# Nanobody substitutions against nitrogen regulatory protein P-II

The nanobody covers a patch of its target made up of a helix, neighbouring strands and a few loop residues. The helix carries charged side chains, while the strands mix hydrophobic and polar ones. The target is nitrogen regulatory protein P-II from Negativicutes. All structures and outcomes here are computed predictions, and binding has not been measured.

Target sequence: MKITKVEIITRASKLEELKQALNDIGVLGMTVSQVFGCGLSKGHTEVYRGKEYDINLVPKIKLETVVCEIPVERVLEVAQKAVRTGNIGDGKIFVYELTDAVRIRTGDRGPEAIMDTK

Starting nanobody (VHH): EVQLLESGGGEVQPGGSLRLSCAASGFTLSSYWTSWYRQAPGKQREWVSTILSSGSTLYAESVKGRFTISRDNAKNTLYLQMSSLRAEDTAVYYCATLITEPGGGEPSMKMYWGQGTLVTVKP

Co-folded model of the target and the binder:
């Protein structure tokens, strides 16, 4: 069973919609952090080796989740739909295939570290 | 209970000034990143400004040089000083904070919003 990490970086104002969309398809375990997005924009310039760069930090959220039973394509579909406006700043989703996982409390490995099996 | 309450909105002529306030309760403002957002009719809510826990400030390009975010830690209150106001600044202004909720086994984060205060810049 593949263990996939999905990392979503997007607008902080979309966090509650994103959480709800993921919850609706059974994604429950999530980690959220506040990060900066850095890009080049008009009006703020930094000169490096004779070239102008406009550096502007914008607050974003990073939401991470790990799935194994839920299809990754479903996660991508609902996440994109929840946060997309069509404008610059919508963010990106990164997908990582994990080689292993460990539940610290129990030592469970792989999918058992992720799944709630009874 | 976390609550945010905005005030100070109103009508103003172009070029005018207003100061918005956001009274916070249930958490310490200086421990979190706190922000102003705004939403004009029919538009997406947009980020305006953020003050970090360190006191460092960030601004959207459209408001740089005209708006100043600040806070009063003793009053646990966030401010937005707006000057050189334009018709395009007409919106409902919200304060917002992303807060770590103490939970059962896993910490989680939740975005809290105020109710908003209307700023109208006359044409």
């Amino acid at each position: 069973m593949k263990i996939t990490k999905v990392e979503i970086i997007t607008r902080a104002s979309k966090l509650e919609e994103l959480k709800q969309a993921l919850n609706d398809i059974g994604v429950l375990g999530m980690t959220v952090s506040q990060v900066f997005g850095c890009g080049l924009s008009k009006g703020h310039t930094e000169v490096y080796r004779g070239k102008e760069y406009d550096i502007n930090l914008v607050p974003k959220i990073k939401l991470e989740t790990v799935v194994c039973e839920i299809p990754v394509e479903r996660v991508l579909e609902v996440a994109q739909k929840a946060v997309r406006t069509g404008n610059i700043g919508d963010g990106k989703i990164f997908v990582y295939e994990l080689t292993d996982a460990v539940r610290i409390r129990t030592g469970d490995r792989g999918p058992e570290a992720i799944m709630d099996t009874k | 209970e976390v609550q945010l309450l905005e005030s100070g909105g109103g009508e103003v002529q172009p070029g005018g000034s207003l100061r918005l306030s956001c009274a916070a309760s249930g958490f310490t403002l200086s421990s979190y990143w706190t922000s102003w957002y705004r939403q004009a009719p029919g538009k997406q809510r947009e980020w305006v400004s953020t003050i970090l826990s360190s006191g460092s400030t960030l601004y959207a390009e459209s408001v740089k040089g005209r708006f100043t975010i600040s806070r009063d830690n003793a009053k646990n209150t966030l401010y937005l000083q707006m000057s050189s106001l334009r018709a395009e600044d007409t919106a409902v202004y919200y304060c917002a904070t992303l807060i770590t909720e103490p939970g059962g086994g896993e910490p989680s984060m939740k975005m809290y919003w105020g109710q908003g205060t209307l700023v109208t810049v006359k044409p």

Numbering is sequential along each chain, not by an antibody scheme. At the start, the binder's Trp33, Leu52 and Leu58 gather around target Phe36, its Trp47 lies against target Val58 and Pro59, and CDR3 spans the helix and an adjacent strand. Each mutant is made from the running best and compared with it.

1. L58M with M111K is predicted to bind far worse. In the starting binder, Leu58 rests on target Phe36, while Met111 touches target Ala12 and forms a backbone hydrogen bond to target Glu16. The mutant cannot be placed reliably, so its contacts are unknown.

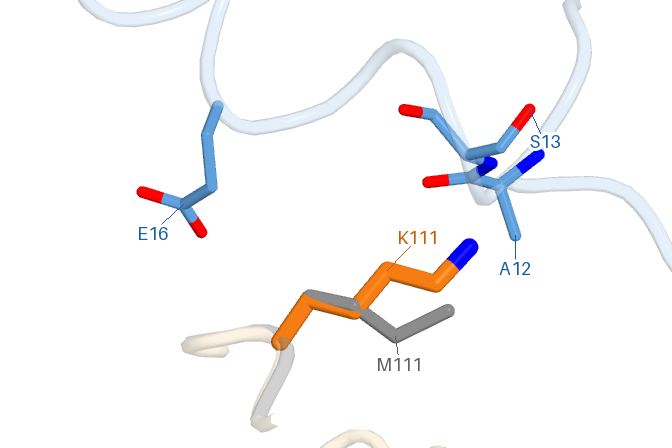
M111K, overlaid on the earlier pose, with the old side chain gray, the new one orange, and target Ala12, Ser13 and Glu16 blue. Each close-up shows one of several predicted models, with close polar atoms joined by dashes; the text goes by what most predictions agree on, which may be fewer bonds.

2. L52V with L98H gives a large predicted loss. The two leucines lie against target Phe36 and Gln34, respectively, and no dependable pose emerges without them. Valine's shorter reach and histidine's polarity could each contribute.

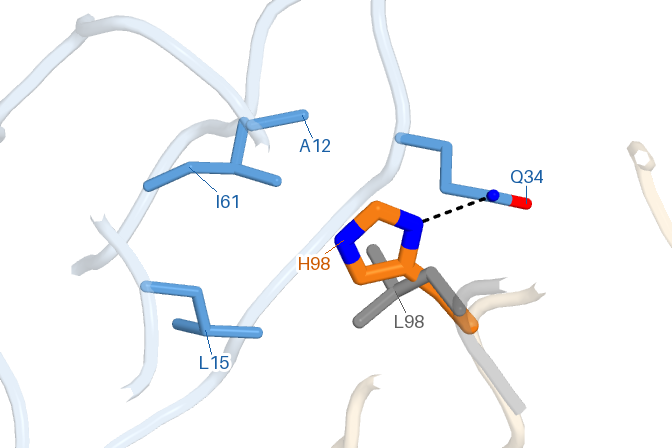
L98H beside target Ala12, Leu15, Gln34 and Ile61.

3. L58D with M109E is far inferior by the score. Acids replace the hydrophobic side chains that meet target Phe36 and Val32, and the binder's position becomes uncertain. The cost of burying charge against nonpolar groups is a plausible cause.

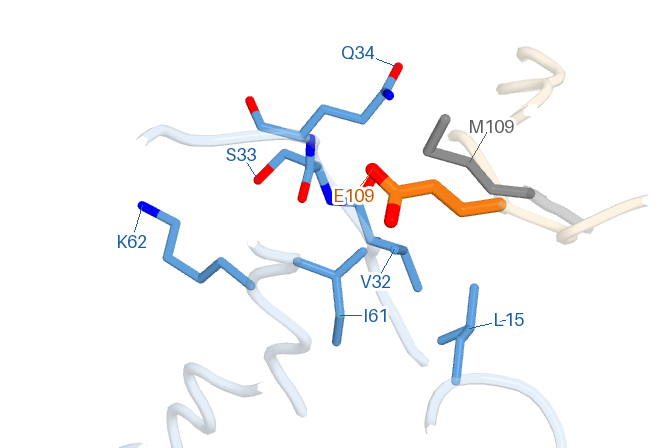
M109E, overlaid on the earlier pose, near target Leu15, Val32, Ser33 and Gln34.

4. L98M with K110D is predicted to bind worse. Beforehand, binder Leu98 contacts target Gln34, and binder Lys110 grazes target Glu16 and Lys19. With no trustworthy pose for the mutant, contacts cannot say whether the more flexible methionine or the charge reversal matters more.

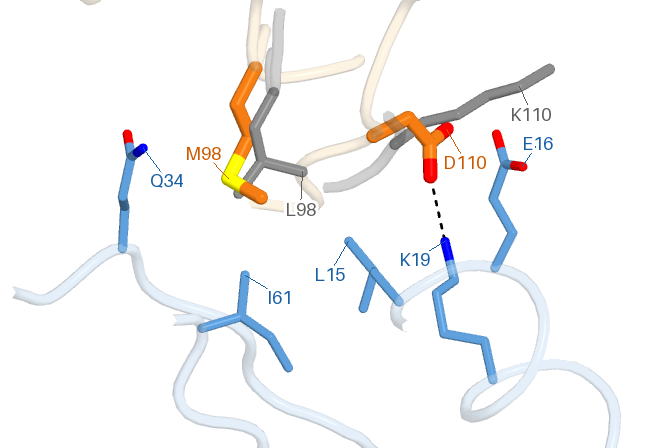
L98M and K110D with target Leu15, Glu16, Lys19 and Gln34.

5. L58V with L98D brings a large predicted loss. It shortens a side chain that reaches target Phe36 and puts a charge where leucine meets target Gln34. Either change might disrupt packing, though the new arrangement is unresolved.

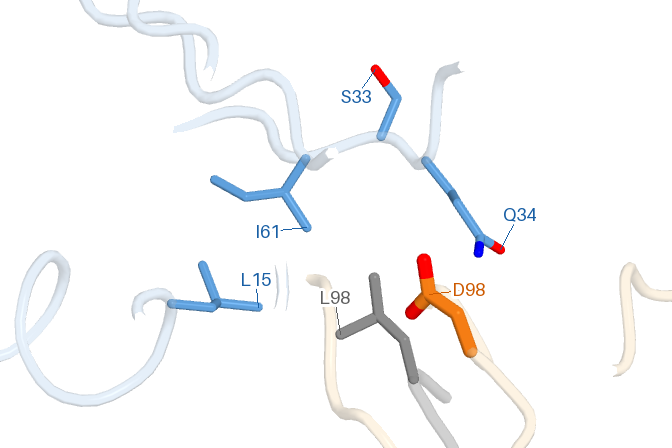
L98D among target Leu15, Ser33, Gln34 and Ile61.

6. Y59F with K110R leaves predicted binding about level. Binder Tyr59 only brushes target Asn56, and phenylalanine makes no lasting contact. Arginine keeps lysine's light touch on target Glu16 and Lys19. These conservative substitutions are not carried forward from this mutant.

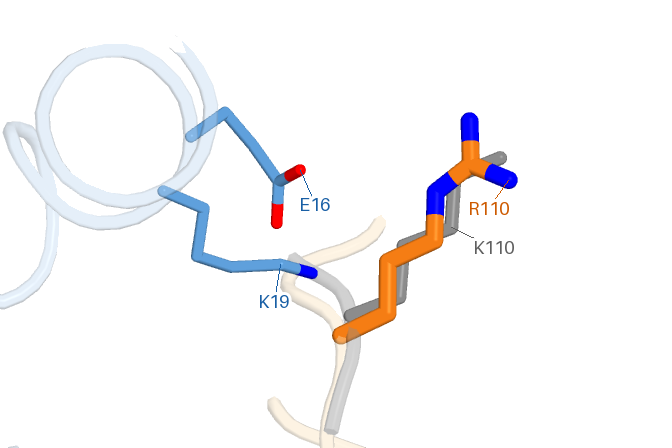
K110R near target Glu16 and Lys19.

7. L98D with M109L is predicted to bind far worse. The original side chains meet target Gln34 and Val32, and the mutant finds no convincing pose. Both mutants containing L98D fare badly, which suggests that aspartate suits this position poorly, although each carries another substitution.

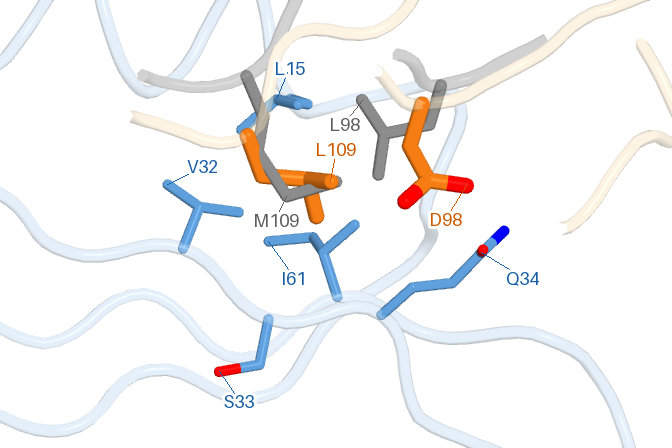
M109L and L98D with target Leu15, Val32, Gln34 and Ile61.

8. K110R with M111A is a predicted gain and becomes the running best. Binder Ala111 gives up methionine's contact with target Ala12, but keeps the backbone hydrogen bond to target Glu16 and now sits against that residue. Binder Arg110 stays peripheral, while binder Glu106 gains a hydrogen bond to the backbone of target Met30. A smaller residue at 111 may let CDR3 settle closer, which would fit the level result of mutant 6, but M111A is never tested alone.

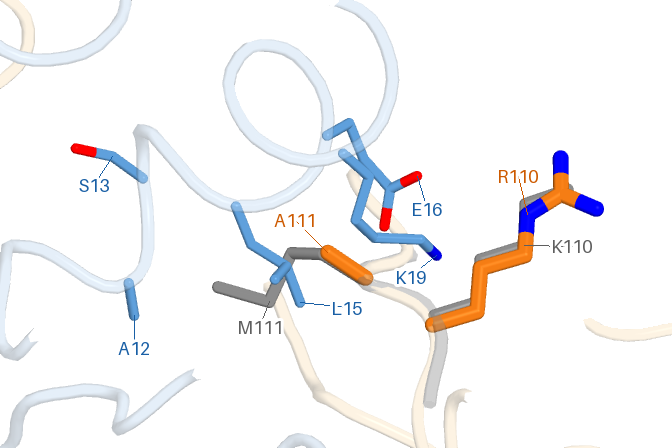
M111A and K110R beside target Ala12, Glu16 and Lys19.

9. W33V with M109Y is far inferior by the score. In the running best, Trp33 spans target Gln34, Phe36 and Pro59, and Met109 lies along target Val32 and Gln34. The mutant has no reliable placement. Valine probably cannot cover the same area as tryptophan, and tyrosine may be too rigid to follow the strand.

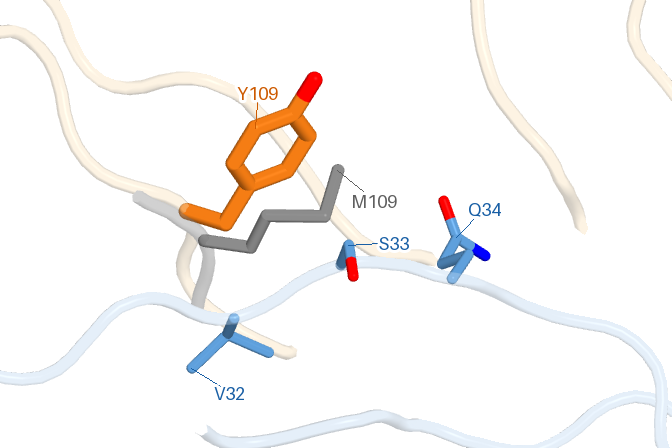
M109Y, overlaid on the earlier pose, with target Val32, Ser33 and Gln34.

10. P107D with S108T is predicted to bind worse. Both positions skim target Met30 and Val32 before and after, with aspartate adding a faint contact to target Thr31 and threonine one to target Lys19. These small differences do not explain the loss.

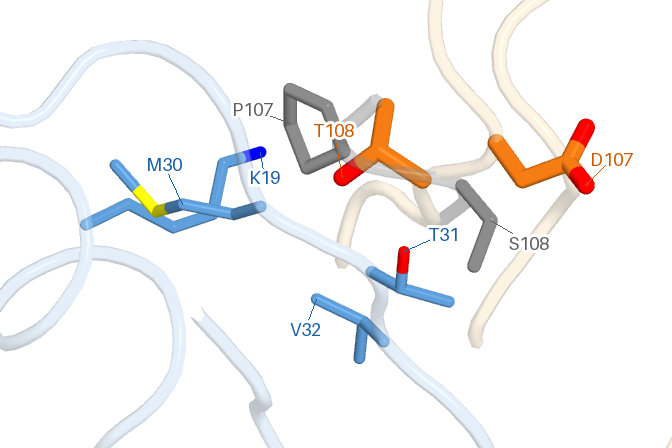
P107D and S108T, with the old binder overlaid on the new pose, near target Lys19, Met30, Thr31 and Val32.

11. T34M with S108D is superior by the score, and both substitutions are kept. Where serine only skims target Met30 and Val32, binder Asp108 forms a salt bridge with target Lys19. Binder Met109 also reaches target Leu15, although the bond from binder Glu106 to target Met30 disappears. The charge pairing is an attractive explanation. However, binder position 34, which has no steady target contact in either form, could contribute indirectly.

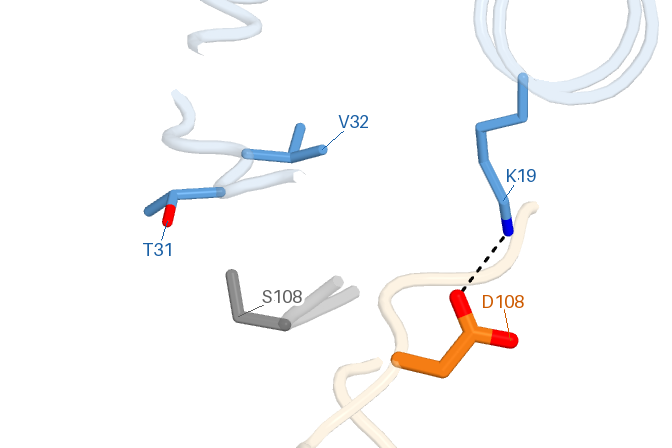
S108D with target Lys19, Thr31 and Val32.

12. S56R with G103K yields a large predicted gain and becomes the running best. Neither original residue holds a steady contact with the target. Afterwards, binder Arg56 just grazes target Leu57 and binder Lys103 still has no regular partner, so the contacts leave a gain of this size unexplained.

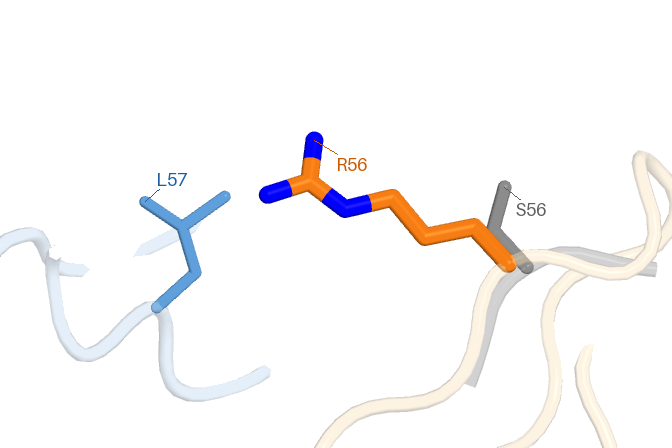
S56R near target Leu57.

13. L52M with R110Y is predicted to bind far worse. Methionine still meets target Phe36. Tyrosine retains light contact with target Glu16 and Lys19 but lacks arginine's slight touch on target Leu15, and binder Leu98 also loses its packing there. CDR3 may be seated less well against the helix.

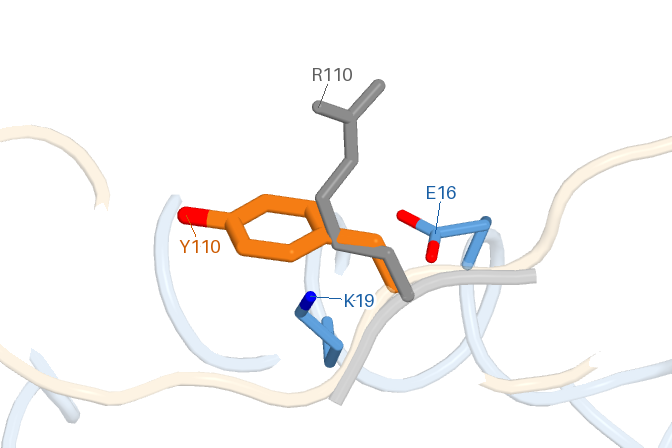
R110Y beside target Glu16 and Lys19.

14. L98K with R110K produces a large predicted loss. In the running best, Leu98 nestles against target Leu15 and Gln34, while Arg110 brushes the helix. The mutant's pose is uncertain, but a charged lysine would plausibly fit poorly next to target Leu15.

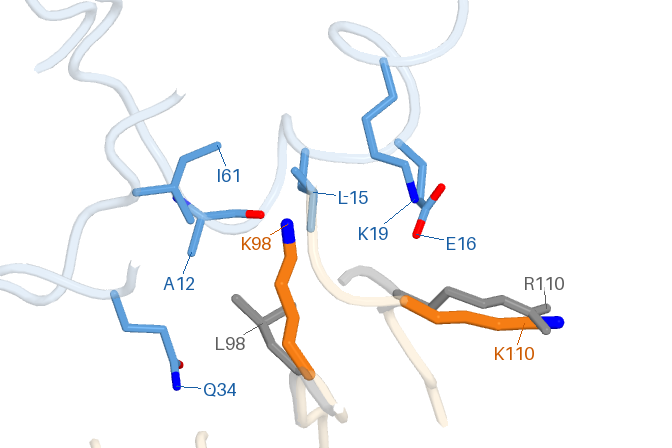
L98K and R110K, overlaid on the earlier pose, with target Leu15, Glu16, Lys19 and Gln34.

15. W33Y with M109V is far inferior by the score. Tyrosine holds target Gln34 and Phe36 but misses Pro59. Valine keeps the contact with target Val32 and the backbone bond to target Lys19, yet gives up target Leu15, Ser33 and Gln34. Binder Leu98 also leaves target Leu15. The smaller side chains seem to cover too little surface, despite a new hydrogen bond from binder Gln44 to target Lys14.

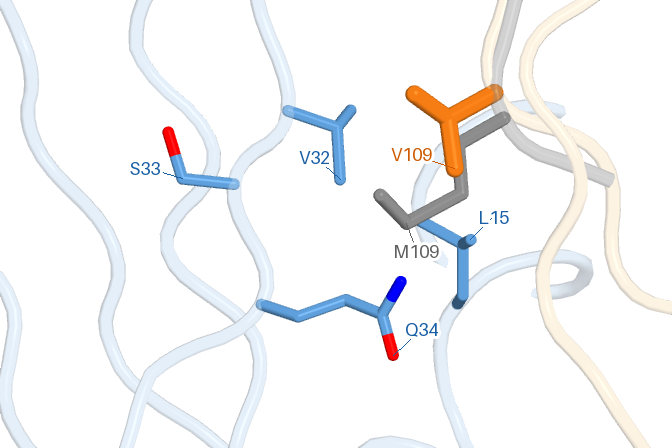
M109V with target Leu15, Val32, Ser33 and Gln34.

16. T50I with D108P is predicted to bind far worse. Isoleucine firms up a marginal contact with target Pro59, and proline rests on target Thr31, but the salt bridge to target Lys19 is gone. Binder Trp33 loses target Pro59, and binder Met109 loses target Leu15. These losses apparently outweigh the additions, which again include the bond from binder Gln44 to target Lys14.

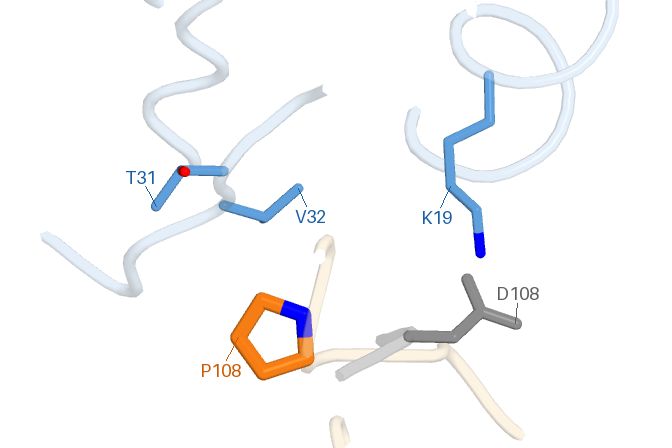
D108P near target Lys19, Thr31 and Val32.

17. L98F with A111M is a large predicted loss. Phenylalanine adds target Ala12 and Ile61 to leucine's contacts, and binder Gln44 bonds to target Lys14. Methionine keeps the backbone bond to target Glu16 without alanine's packing there. Meanwhile, binder Trp33 and Met109 slip off target Pro59 and Leu15, respectively. Extra bulk may win local contacts while displacing the wider interface.

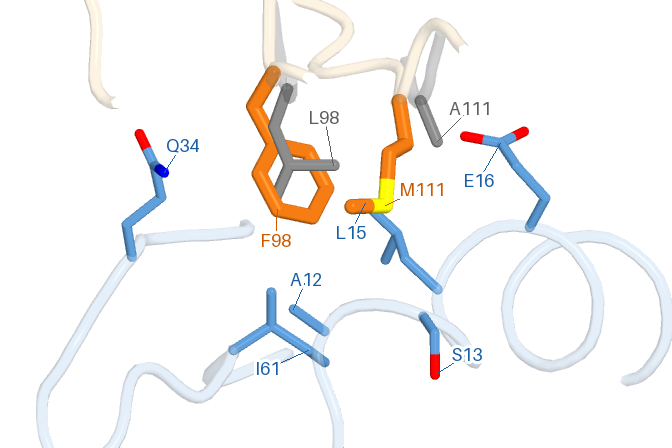
L98F and A111M among target Ala12, Leu15, Glu16, Gln34 and Ile61.

18. L58A with R110K is inferior by the score. Binder Leu58 lies against target Phe36 and Leu57, whereas alanine scarcely reaches the latter. Lysine still brushes target Glu16 and Lys19, though no longer Leu15. Reduced hydrophobic cover is a reasonable explanation, but the two effects are not separated.

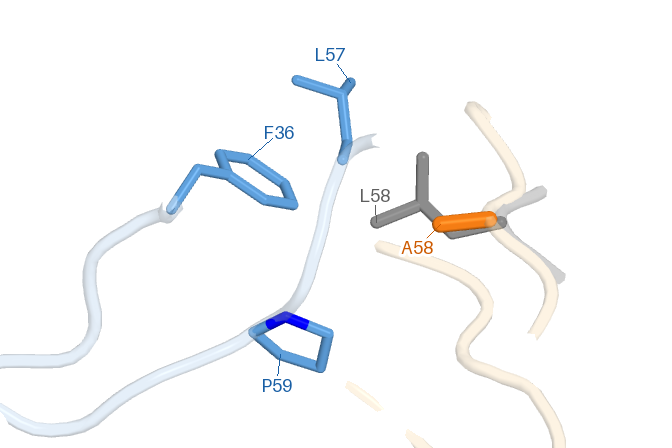
L58A with target Phe36, Leu57 and Pro59.

The overall best is mutant 12, which carries T34M, S56R, G103K, S108D, K110R and M111A. It is predicted to bind far better than the start, and its interface is modelled with confidence.

Final sequence: EVQLLESGGGEVQPGGSLRLSCAASGFTLSSYWMSWYRQAPGKQREWVSTILSSGRTLYAESVKGRFTISRDNAKNTLYLQMSSLRAEDTAVYYCATLITEPKGGEPDMRAYWGQGTLVTVKP

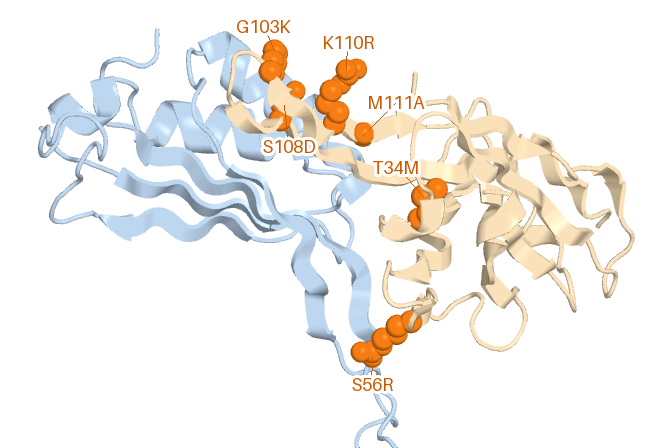
The whole final complex, with the target pale blue, the binder pale orange and the side chains that differ from the start as orange spheres.

Over this target's strands, the predictions favor broad hydrophobic cover. Binder Trp33 spans target Gln34, Phe36 and Pro59, leucines at binder positions 52 and 58 flank target Phe36, and binder Trp47 covers target Val58 and Pro59. Other framework residues add support: Tyr37 and Trp113 meet target Ser13, Gln44 meets target Thr85, and Glu61 and Lys64 hydrogen-bond to target Asn56.

In CDR3, the predictions favor a medium-sized leucine at 98 and a long, flexible methionine at 109, both reaching target Leu15 and Gln34. They also favor an acid at 108 facing target Lys19 and a small residue at 111 against target Glu16. The best design has basic residues at 56, 103 and 110, although their roles are unclear. Since all substitutions come in pairs, these preferences are inferences. The changes to avoid appear to be charge at binder positions 58, 98 or 109, smaller side chains around target Phe36, and added bulk at 98 and 111 together.